# Reading side-chain substitutions in a minibinder for a bacterial metal-binding protein

The target, a bacterial metal-binding protein: MAKFASPPDRRALLAAGAALLLAGCAQAAPPGRFVLYKTPICACCTAWLTQMEKAGFKATVMEMDDLYPIQARYGITPQLASCHTGVIDGFVFEGHVPPTDVARFLKERPKGLGLTVPGMPLGSPGMEMPGGQRDPFDTLLVLDRTGKTAVFARHRT

The starting binder, 81 residues long: GFRERYDEYSRRIVRLAREIAEHPDSPVIRRNKAYVNQAREALYMFRRAIEHGSPDAARRAERVLRAQVELAEEGLEAVQQ

Backbone model:
């Protein structure tokens, strides 16, 4: 009836070690990352980022001379393009998108690639004018890579 | 058309950048440099709209560009007085 300090199975330990090594190769996108792509001299891009930071979004800034490759990567056609490209959790936020619209998109997670405010509308976040001039603009939901959109939010003067 | 007006705005922005660079650094000069930089971004967006967008997109981009160039010109006039 005597038993038996059997040594542990060394092959089981090696198999566990091999499995841990294979698990370490995952390249899944980091959750909660915000990357802002902009040109080095863009003052309105920096002003937009400041408003995003006040709303609790913290970015890594990537400066580049031409945004077209990043815009194309995230499905932003030239008609939908702006002067900076934000990426949060794999979703694109092109241009002067109000931080409240970004927060609503991330909460609701509608079908689509992200949001755009095409161009640089006067008075949009980061484009505030000294005299208070504001143009109406829409935040658009980017539905697919072909440039199809739906209105996500309407912003009036 | 659009291309002739693009060239006119581009020349105005180049002139603004040269003139503001002649002034010693100060908070007012730094603000006016920011206005010139915003006008450069608006010029880039106007070019993109001419090349890749519709005539309506080009007209919208031009209106923003005009506002930004005028802001930068007004800022420089104030510095030179």
């Amino acid at each position: 009836m005597a038993k038996f300090a059997s040594p542990p199975d060394r092959r089981a330990l090696l198999a566990a070690g091999a499995a841990l090594l294979l698990a370490g190769c995952a390249q899944a996108a980091p959750p909660g990352r915000f990357v802002l792509y902009k040109t080095p001299i863009c003052a309105c891009c920096t002003a937009w980022l400041t408003q995003m930071e006040k709303a609790g979004f913290k970015a890594t800034v990537m400066e580049m001379d031409d945004l077209y490759p990043i815009q194309a990567r995230y499905g932003i056609t030239p008609q939908l393009a702006s002067c900076h490209t934000g990426v949060i959790d794999g979703f694109v936020f092109e241009g002067h998108v109000p931080p409240t619209d970004v927060a609503r998109f991330l909460k609701e997670r509608p079908k689509g690639l992200g949001l755009t405010v095409p161009g640089m509308p006067l008075g949009s976040p980061g484009m505030e004018m000294p005299g208070g001039q504001r143009d109406p603009f829409d935040t658009l939901l980017v539905l697919d890579r072909t440039g199809k959109t739906a209105v996500f939010a309407r912003h009036r003067t | 058309g659009f291309r002739e007006r693009y060239d006119e705005y581009s020349r105005r922005i180049v002139r603004l950048a040269r003139e503001i660079a002649e002034h010693p650094d100060s908070p007012v000069i730094r603000r006016n440099k920011a206005y010139v930089n915003q006008a450069r971004e608006a010029l880039y967006m106007f070019r993109r709209a001419i090349e890749h967008g519709s005539p309506d997109a080009a007209r919208r981009a031009e209106r923003v560009l005009r506002a930004q160039v005028e802001l930068a010109e007004e800022g420089l006039e104030a510095v030179q007085q």

The site consists mostly of target loops, with a few helical positions. On the binder's second helix, N37 rests against target I41, E41 hydrogen-bonds to target T39, and both E41 and M45 touch target M120. Further along, binder R48 and H52 meet target Q71, P78 and Q79. The third helix lays V64, A67 and L71 across target M120, L122 and P130, while its R63 forms a salt bridge with target D135.

All structures and binding outcomes here are computational predictions, and none has been measured.

## 1. Position 38

Q: What does Q to D at position 38 do to the starting binder?

A: It brings a large predicted gain, and this variant becomes the current lead. Glutamine only grazes the target, whereas aspartate sits against target A43 and C44 and hydrogen-bonds to their backbone. Binder A42 also gains contact with target M120. Target A43 and C44 begin a helix, where exposed backbone NH groups probably suit a short, negatively charged side chain.

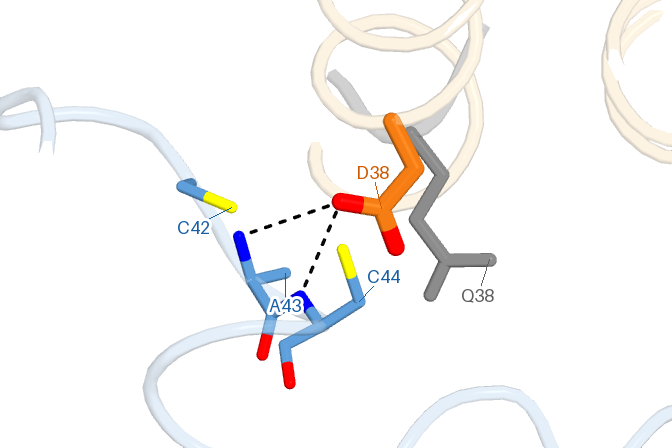
Q to D at position 38, with the old side chain gray, the new one orange, and target C42, A43 and C44 blue. The close-ups each come from a single predicted structure, whose polar contacts are dashed; the discussion ignores those that don't recur across predictions.

## 2. Position 67

Q: With D38 in place, how does A to L at position 67 fare?

A: The result is a predicted loss. Alanine touches target L122, and leucine extends to M129 and Q133 as well. However, binder A42 loses target M120 and binder L71 loses target M129, suggesting that the added bulk displaces other packing.

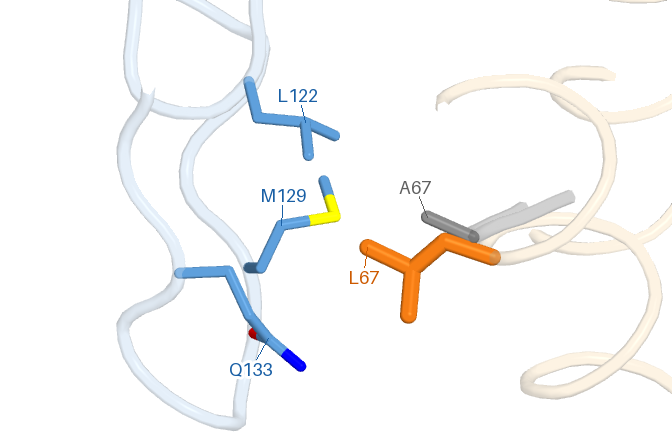
A to L at position 67, beside target L122, M129 and Q133.

## 3. Positions 41 and 67

Q: What if E to L at position 41 accompanies A to L at position 67?

A: Together they give a large predicted loss. The binder cannot be placed reliably, so its new contacts are unknown. L67 is already unfavorable alone, and replacing the glutamate that meets target T39, C42 and M120 may add to the cost.

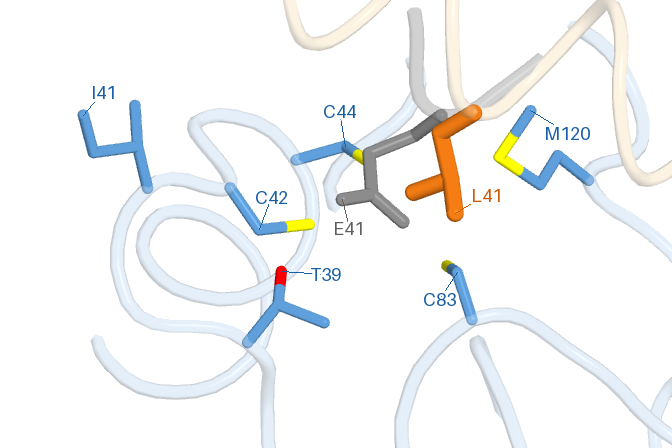
E to L at position 41, among target T39, I41, C42, C44, C83 and M120.

## 4. Positions 38 and 41

Q: How do D to L at position 38 and E to M at position 41 work together?

A: A large predicted loss follows. Binder L38 still touches target C44, and M41 touches target C42 and M120, but the hydrogen bonds of both acidic side chains disappear. Nonpolar contact apparently fails to compensate, though neither substitution can be blamed alone.

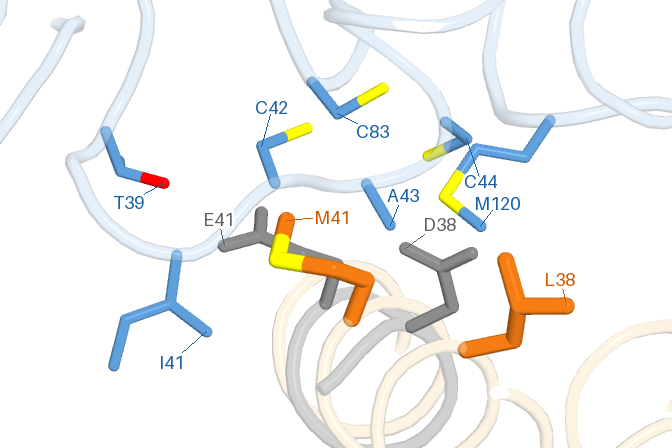
D to L at position 38 and E to M at position 41, near target T39, C42, A43, C44 and M120.

## 5. Position 64

Q: What comes of V to M at position 64, in the third helix?

A: The predicted loss is large. Methionine keeps valine's contacts with target M120 and L122 and adds P121 and M127, while binder R60 gains a hydrogen bond to the target Q79 backbone. Yet binder E41 and A42 both lose target M120. The longer side chain may crowd this patch and unsettle the second helix.

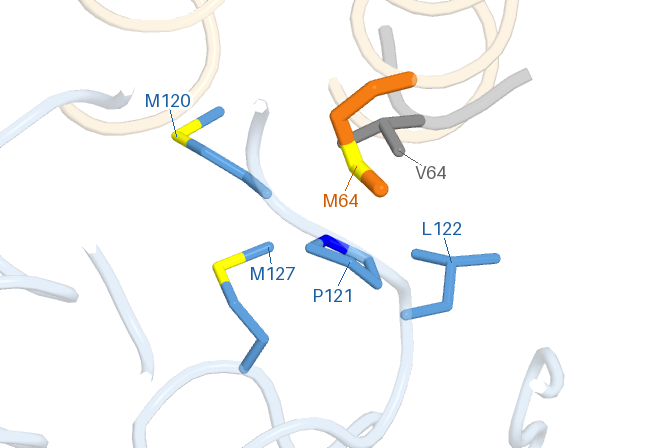
V to M at position 64, with target M120, P121, L122 and M127.

## 6. Position 48

Q: How does the current lead respond to R to P at position 48?

A: It suffers a large predicted loss. Arginine's hydrogen bond to target Q71 goes, and proline finds no lasting partner. Binder L71 also loses target M129, although binder N37 gains a bond to the target I41 backbone. Proline lacks a backbone NH and may distort the second helix unfavorably in this setting.

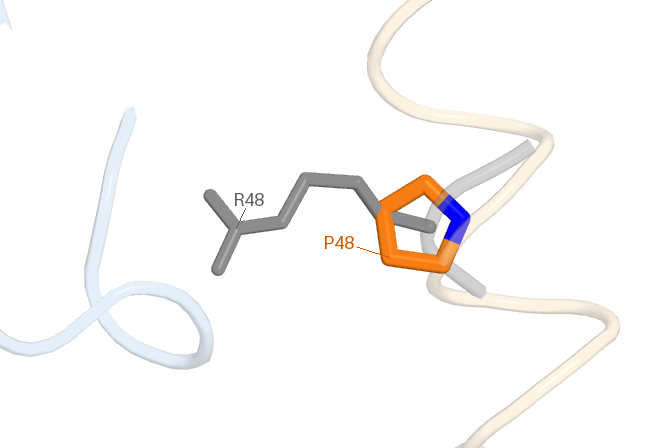
R to P at position 48, with the old binder laid onto the new pose and no target residue near enough to draw.

## 7. Position 41

Q: What is the effect of E to D at position 41, which keeps the charge?

A: It causes a large predicted loss. Aspartate still touches target C42 and M120 but no longer bonds to T39, and binder D38 loses its hold on target A43. One carbon shorter, the side chain probably leaves its charge poorly satisfied beside nonpolar groups.

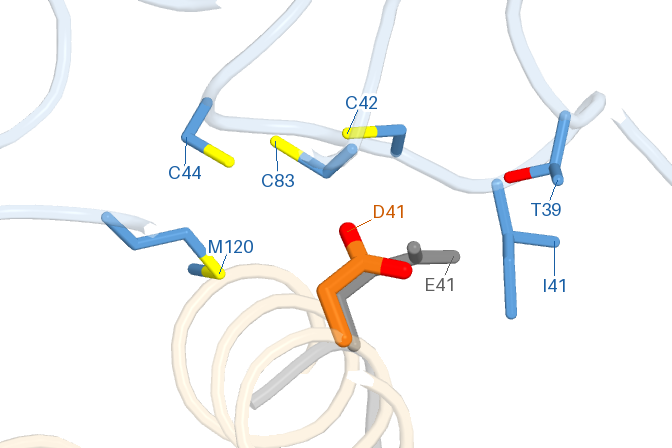
E to D at position 41, near target T39, C42, C83 and M120.

## 8. Positions 40 and 48

Q: What happens with R to Y at position 40 plus R to P at position 48?

A: Predicted binding is about unchanged, and the current lead stays. Tyrosine, like arginine, only brushes target I41, and binder P48 again lacks the bond to target Q71. Comparison with variant 6 suggests that Y40 offsets the proline's cost. The binder shifts on the target, but the contacts do not explain the recovery.

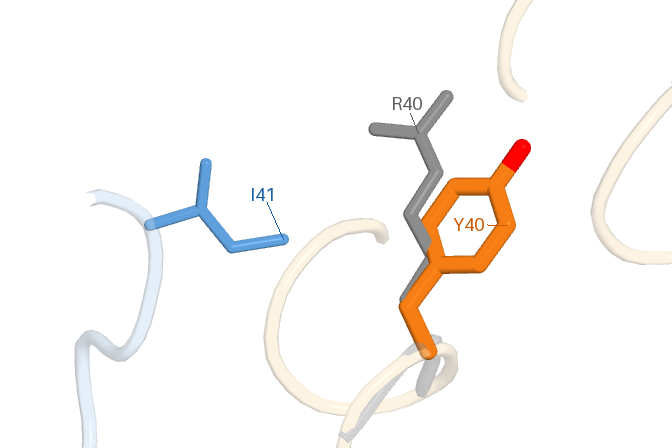
R to Y at position 40, beside target I41.

## 9. Position 38

Q: Where does D to S at position 38 leave the design?

A: This variant shows a large predicted loss. Serine makes only glancing contact, giving up the hydrogen bonds to target A43 and C44, and binder L71 loses target M129. Being small and polar seems insufficient without aspartate's reach and charge.

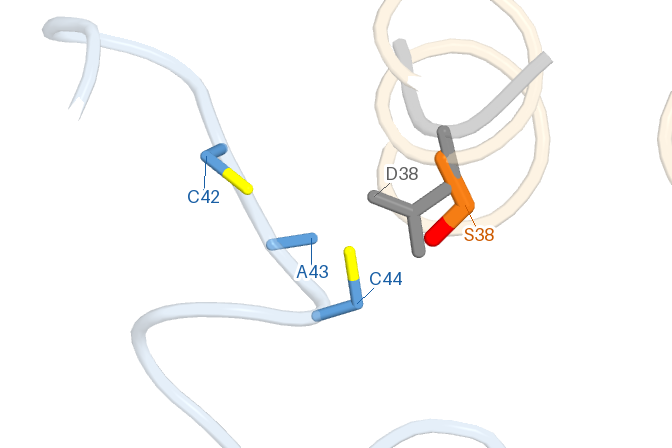
D to S at position 38, with target C42, A43 and C44.

## 10. Position 41

Q: What does a charge reversal, E to R at position 41, produce?

A: It produces a large predicted loss. Arginine touches target C83 in place of T39, C42 and M120. Binder D38, A42 and L71 also lose packing, so the long, positive side chain probably fits poorly enough to disturb both binding helices.

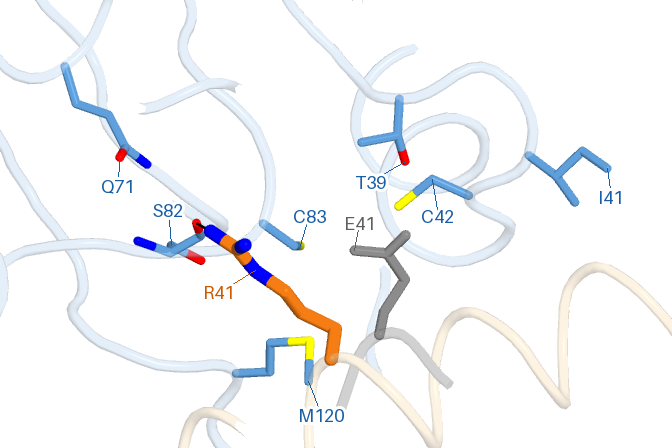
E to R at position 41, among target T39, C42, Q71, S82, C83 and M120.

## 11. Position 64

Q: How does V to P at position 64 compare with the current lead?

A: It yields a predicted gain, so the current lead now carries D38 and P64. Proline retains valine's contact with target M120 and drops L122, which does not itself explain the result. Given methionine's outcome here, a compact side chain may let the helices settle better around target M120.

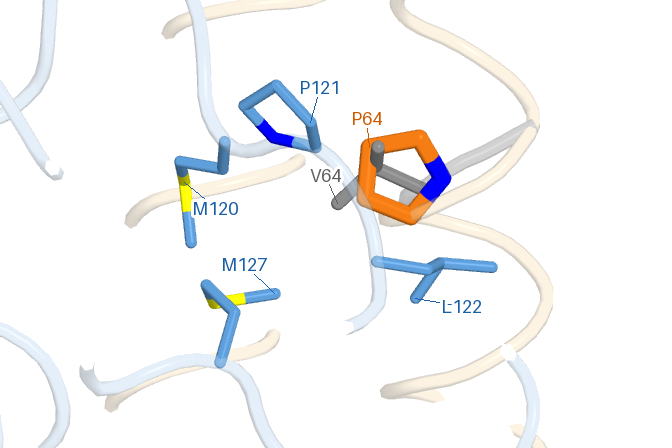
V to P at position 64, with target M120, P121, L122 and M127.

## 12. Position 34

Q: What follows from A to L at position 34, in the second helix?

A: The outcome is a predicted loss. Alanine scarcely reaches target A43, while leucine rests against it, and the contacts offer no clear cause for the decline. Touching more of the target does not guarantee better predicted binding.

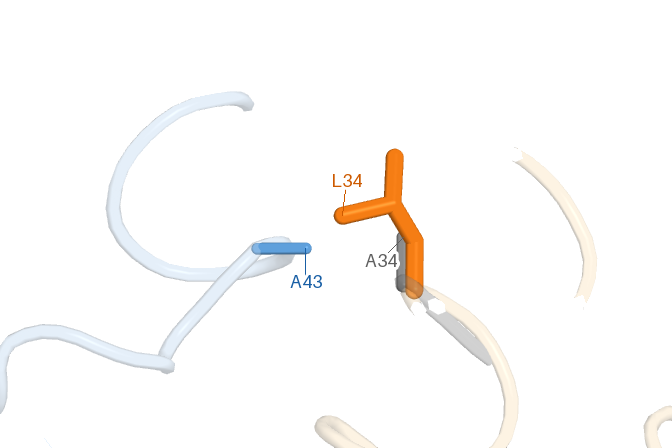
A to L at position 34, beside target A43.

## 13. Positions 37 and 41

Q: How does N to I at position 37 fare alongside E to Y at position 41?

A: The pair incurs a large predicted loss. In the current lead these positions meet target I41, T39, C42 and M120, but the variant has no dependable bound arrangement to compare. Tyrosine may be too bulky here, though its effect cannot be separated from isoleucine's.

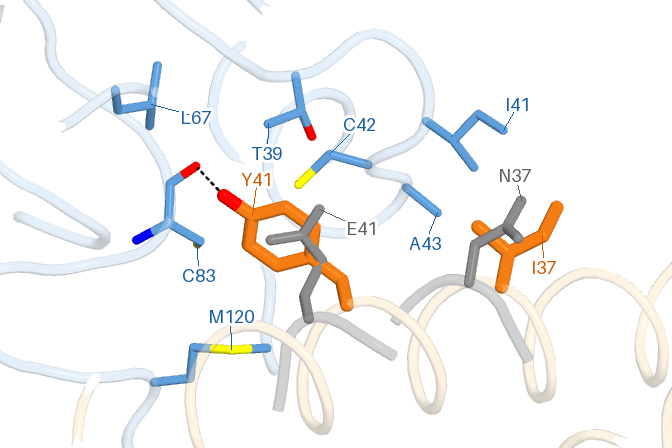
N to I at position 37 and E to Y at position 41, near target T39, I41, C42 and M120.

## 14. Position 38

Q: What difference does D to E at position 38 make?

A: There is a large predicted loss. Glutamate preserves the packing and backbone hydrogen bonds at target A43 and C44, and binder R63 gains target L122. However, binder E41 and A42 both lose target M120. Making the same bonds with a longer side chain may push the second helix out of place.

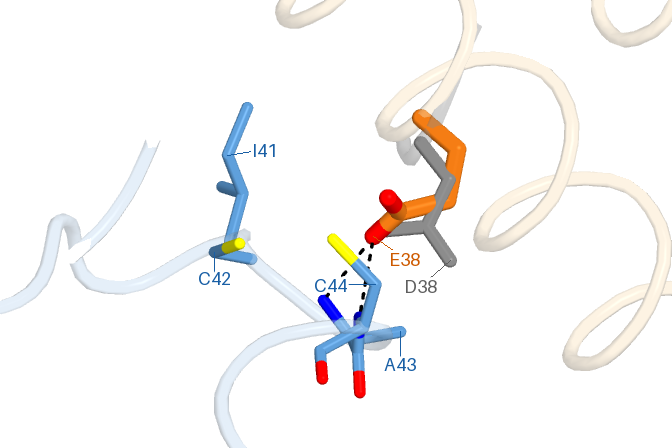
D to E at position 38, with target I41, C42, A43 and C44.

## 15. Position 41

Q: What is the result of E to V at position 41?

A: Predicted binding stays roughly level, and the current lead keeps E41. Valine cannot bond to target T39, but it nestles against target I41, C42, C83 and M120. Compact nonpolar packing, with no charge to satisfy, plausibly makes up for the missing bond.

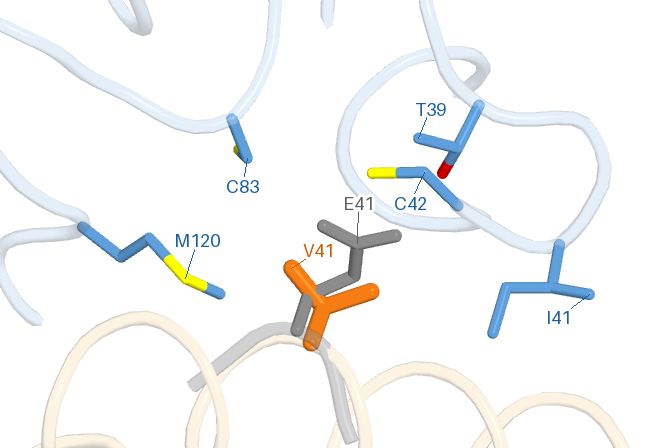
E to V at position 41, among target T39, I41, C42, C83 and M120.

## 16. Positions 45 and 54

Q: What do M to L at position 45 and S to L at position 54 do together?

A: They give a predicted gain, and both enter the current lead. Binder L45 keeps methionine's contacts with target S82 and M120 and adds A81 and G119. In a binder loop, L54 reaches target P78 and Q79, where serine has no stable contact.

Elsewhere, binder N37 bonds to the target I41 backbone, binder Y44 bonds to target D66, and binder E41 adds packing against target T39. Binder H52 loses its backbone hydrogen bond to target Q79. Broader nonpolar coverage may explain the gain, but neither leucine can take the credit alone.

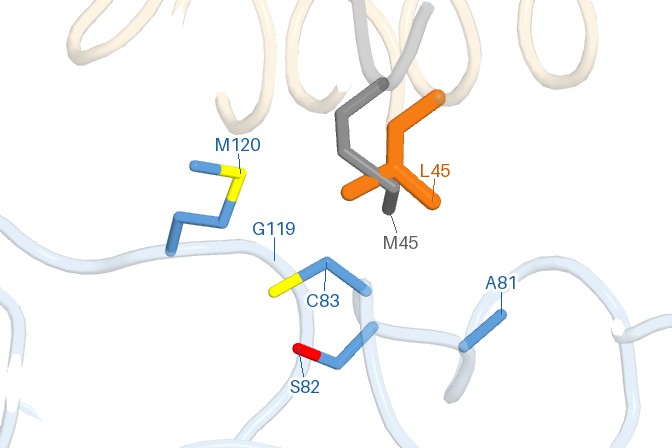
M to L at position 45, with target A81, S82, C83, G119 and M120.

## 17. Position 35

Q: Does Y to F at position 35 alter the prediction?

A: There is little predicted change, and the substitution is not kept. Phenylalanine lies against target P130, which tyrosine only skims. Neither the hydroxyl nor the closer contact appears to matter much.

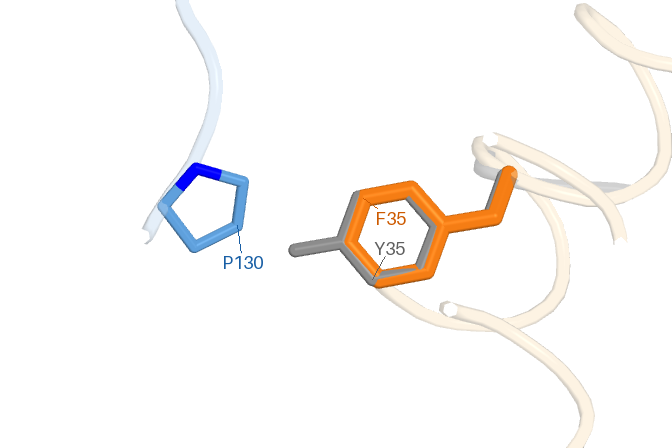
Y to F at position 35, beside target P130.

## The resulting design

Variant 16 is the best overall, with a large predicted gain over the start. It carries Q to D at position 38, M to L at position 45, S to L at position 54 and V to P at position 64, and its interface is modelled with confidence.

Its sequence: GFRERYDEYSRRIVRLAREIAEHPDSPVIRRNKAYVNDAREALYLFRRAIEHGLPDAARRAERPLRAQVELAEEGLEAVQQ

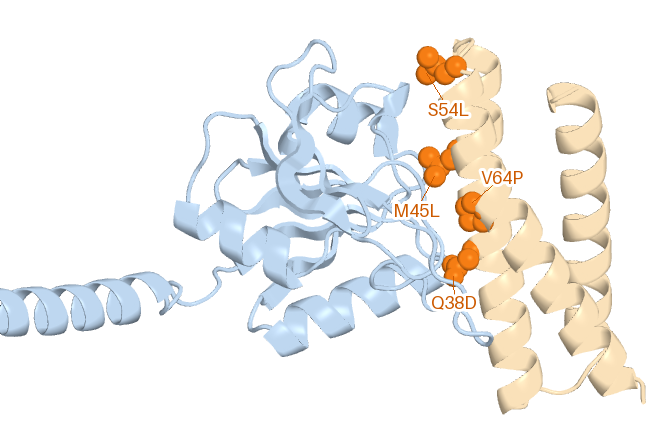
The whole final complex, with the target pale blue, the binder pale orange and the side chains that differ from the start as orange spheres.

## What this target wants from a binder

The predictions most clearly favor aspartate at binder position 38, bonded to the backbone of target A43 and C44. Glutamine, serine and glutamate all fall well short. Around target M120, they favor glutamate or valine at binder position 41 and compact proline at 64. Leucines at 45 and 54 are favored as a pair, covering target A81, S82, G119, M120, P78 and Q79.

Polar contacts surround this core in the model: binder N37, Y44, R48, R60 and R63 meet target I41, D66, Q71, Q79 and D135, respectively, though most are untested individually.

The predictions argue against extra bulk at binder positions 34, 64 and 67, aspartate or arginine at 41, and proline alone at 48. Overall, they favor side chains that preserve both the D38 hydrogen bonds and the second helix's fit against target M120.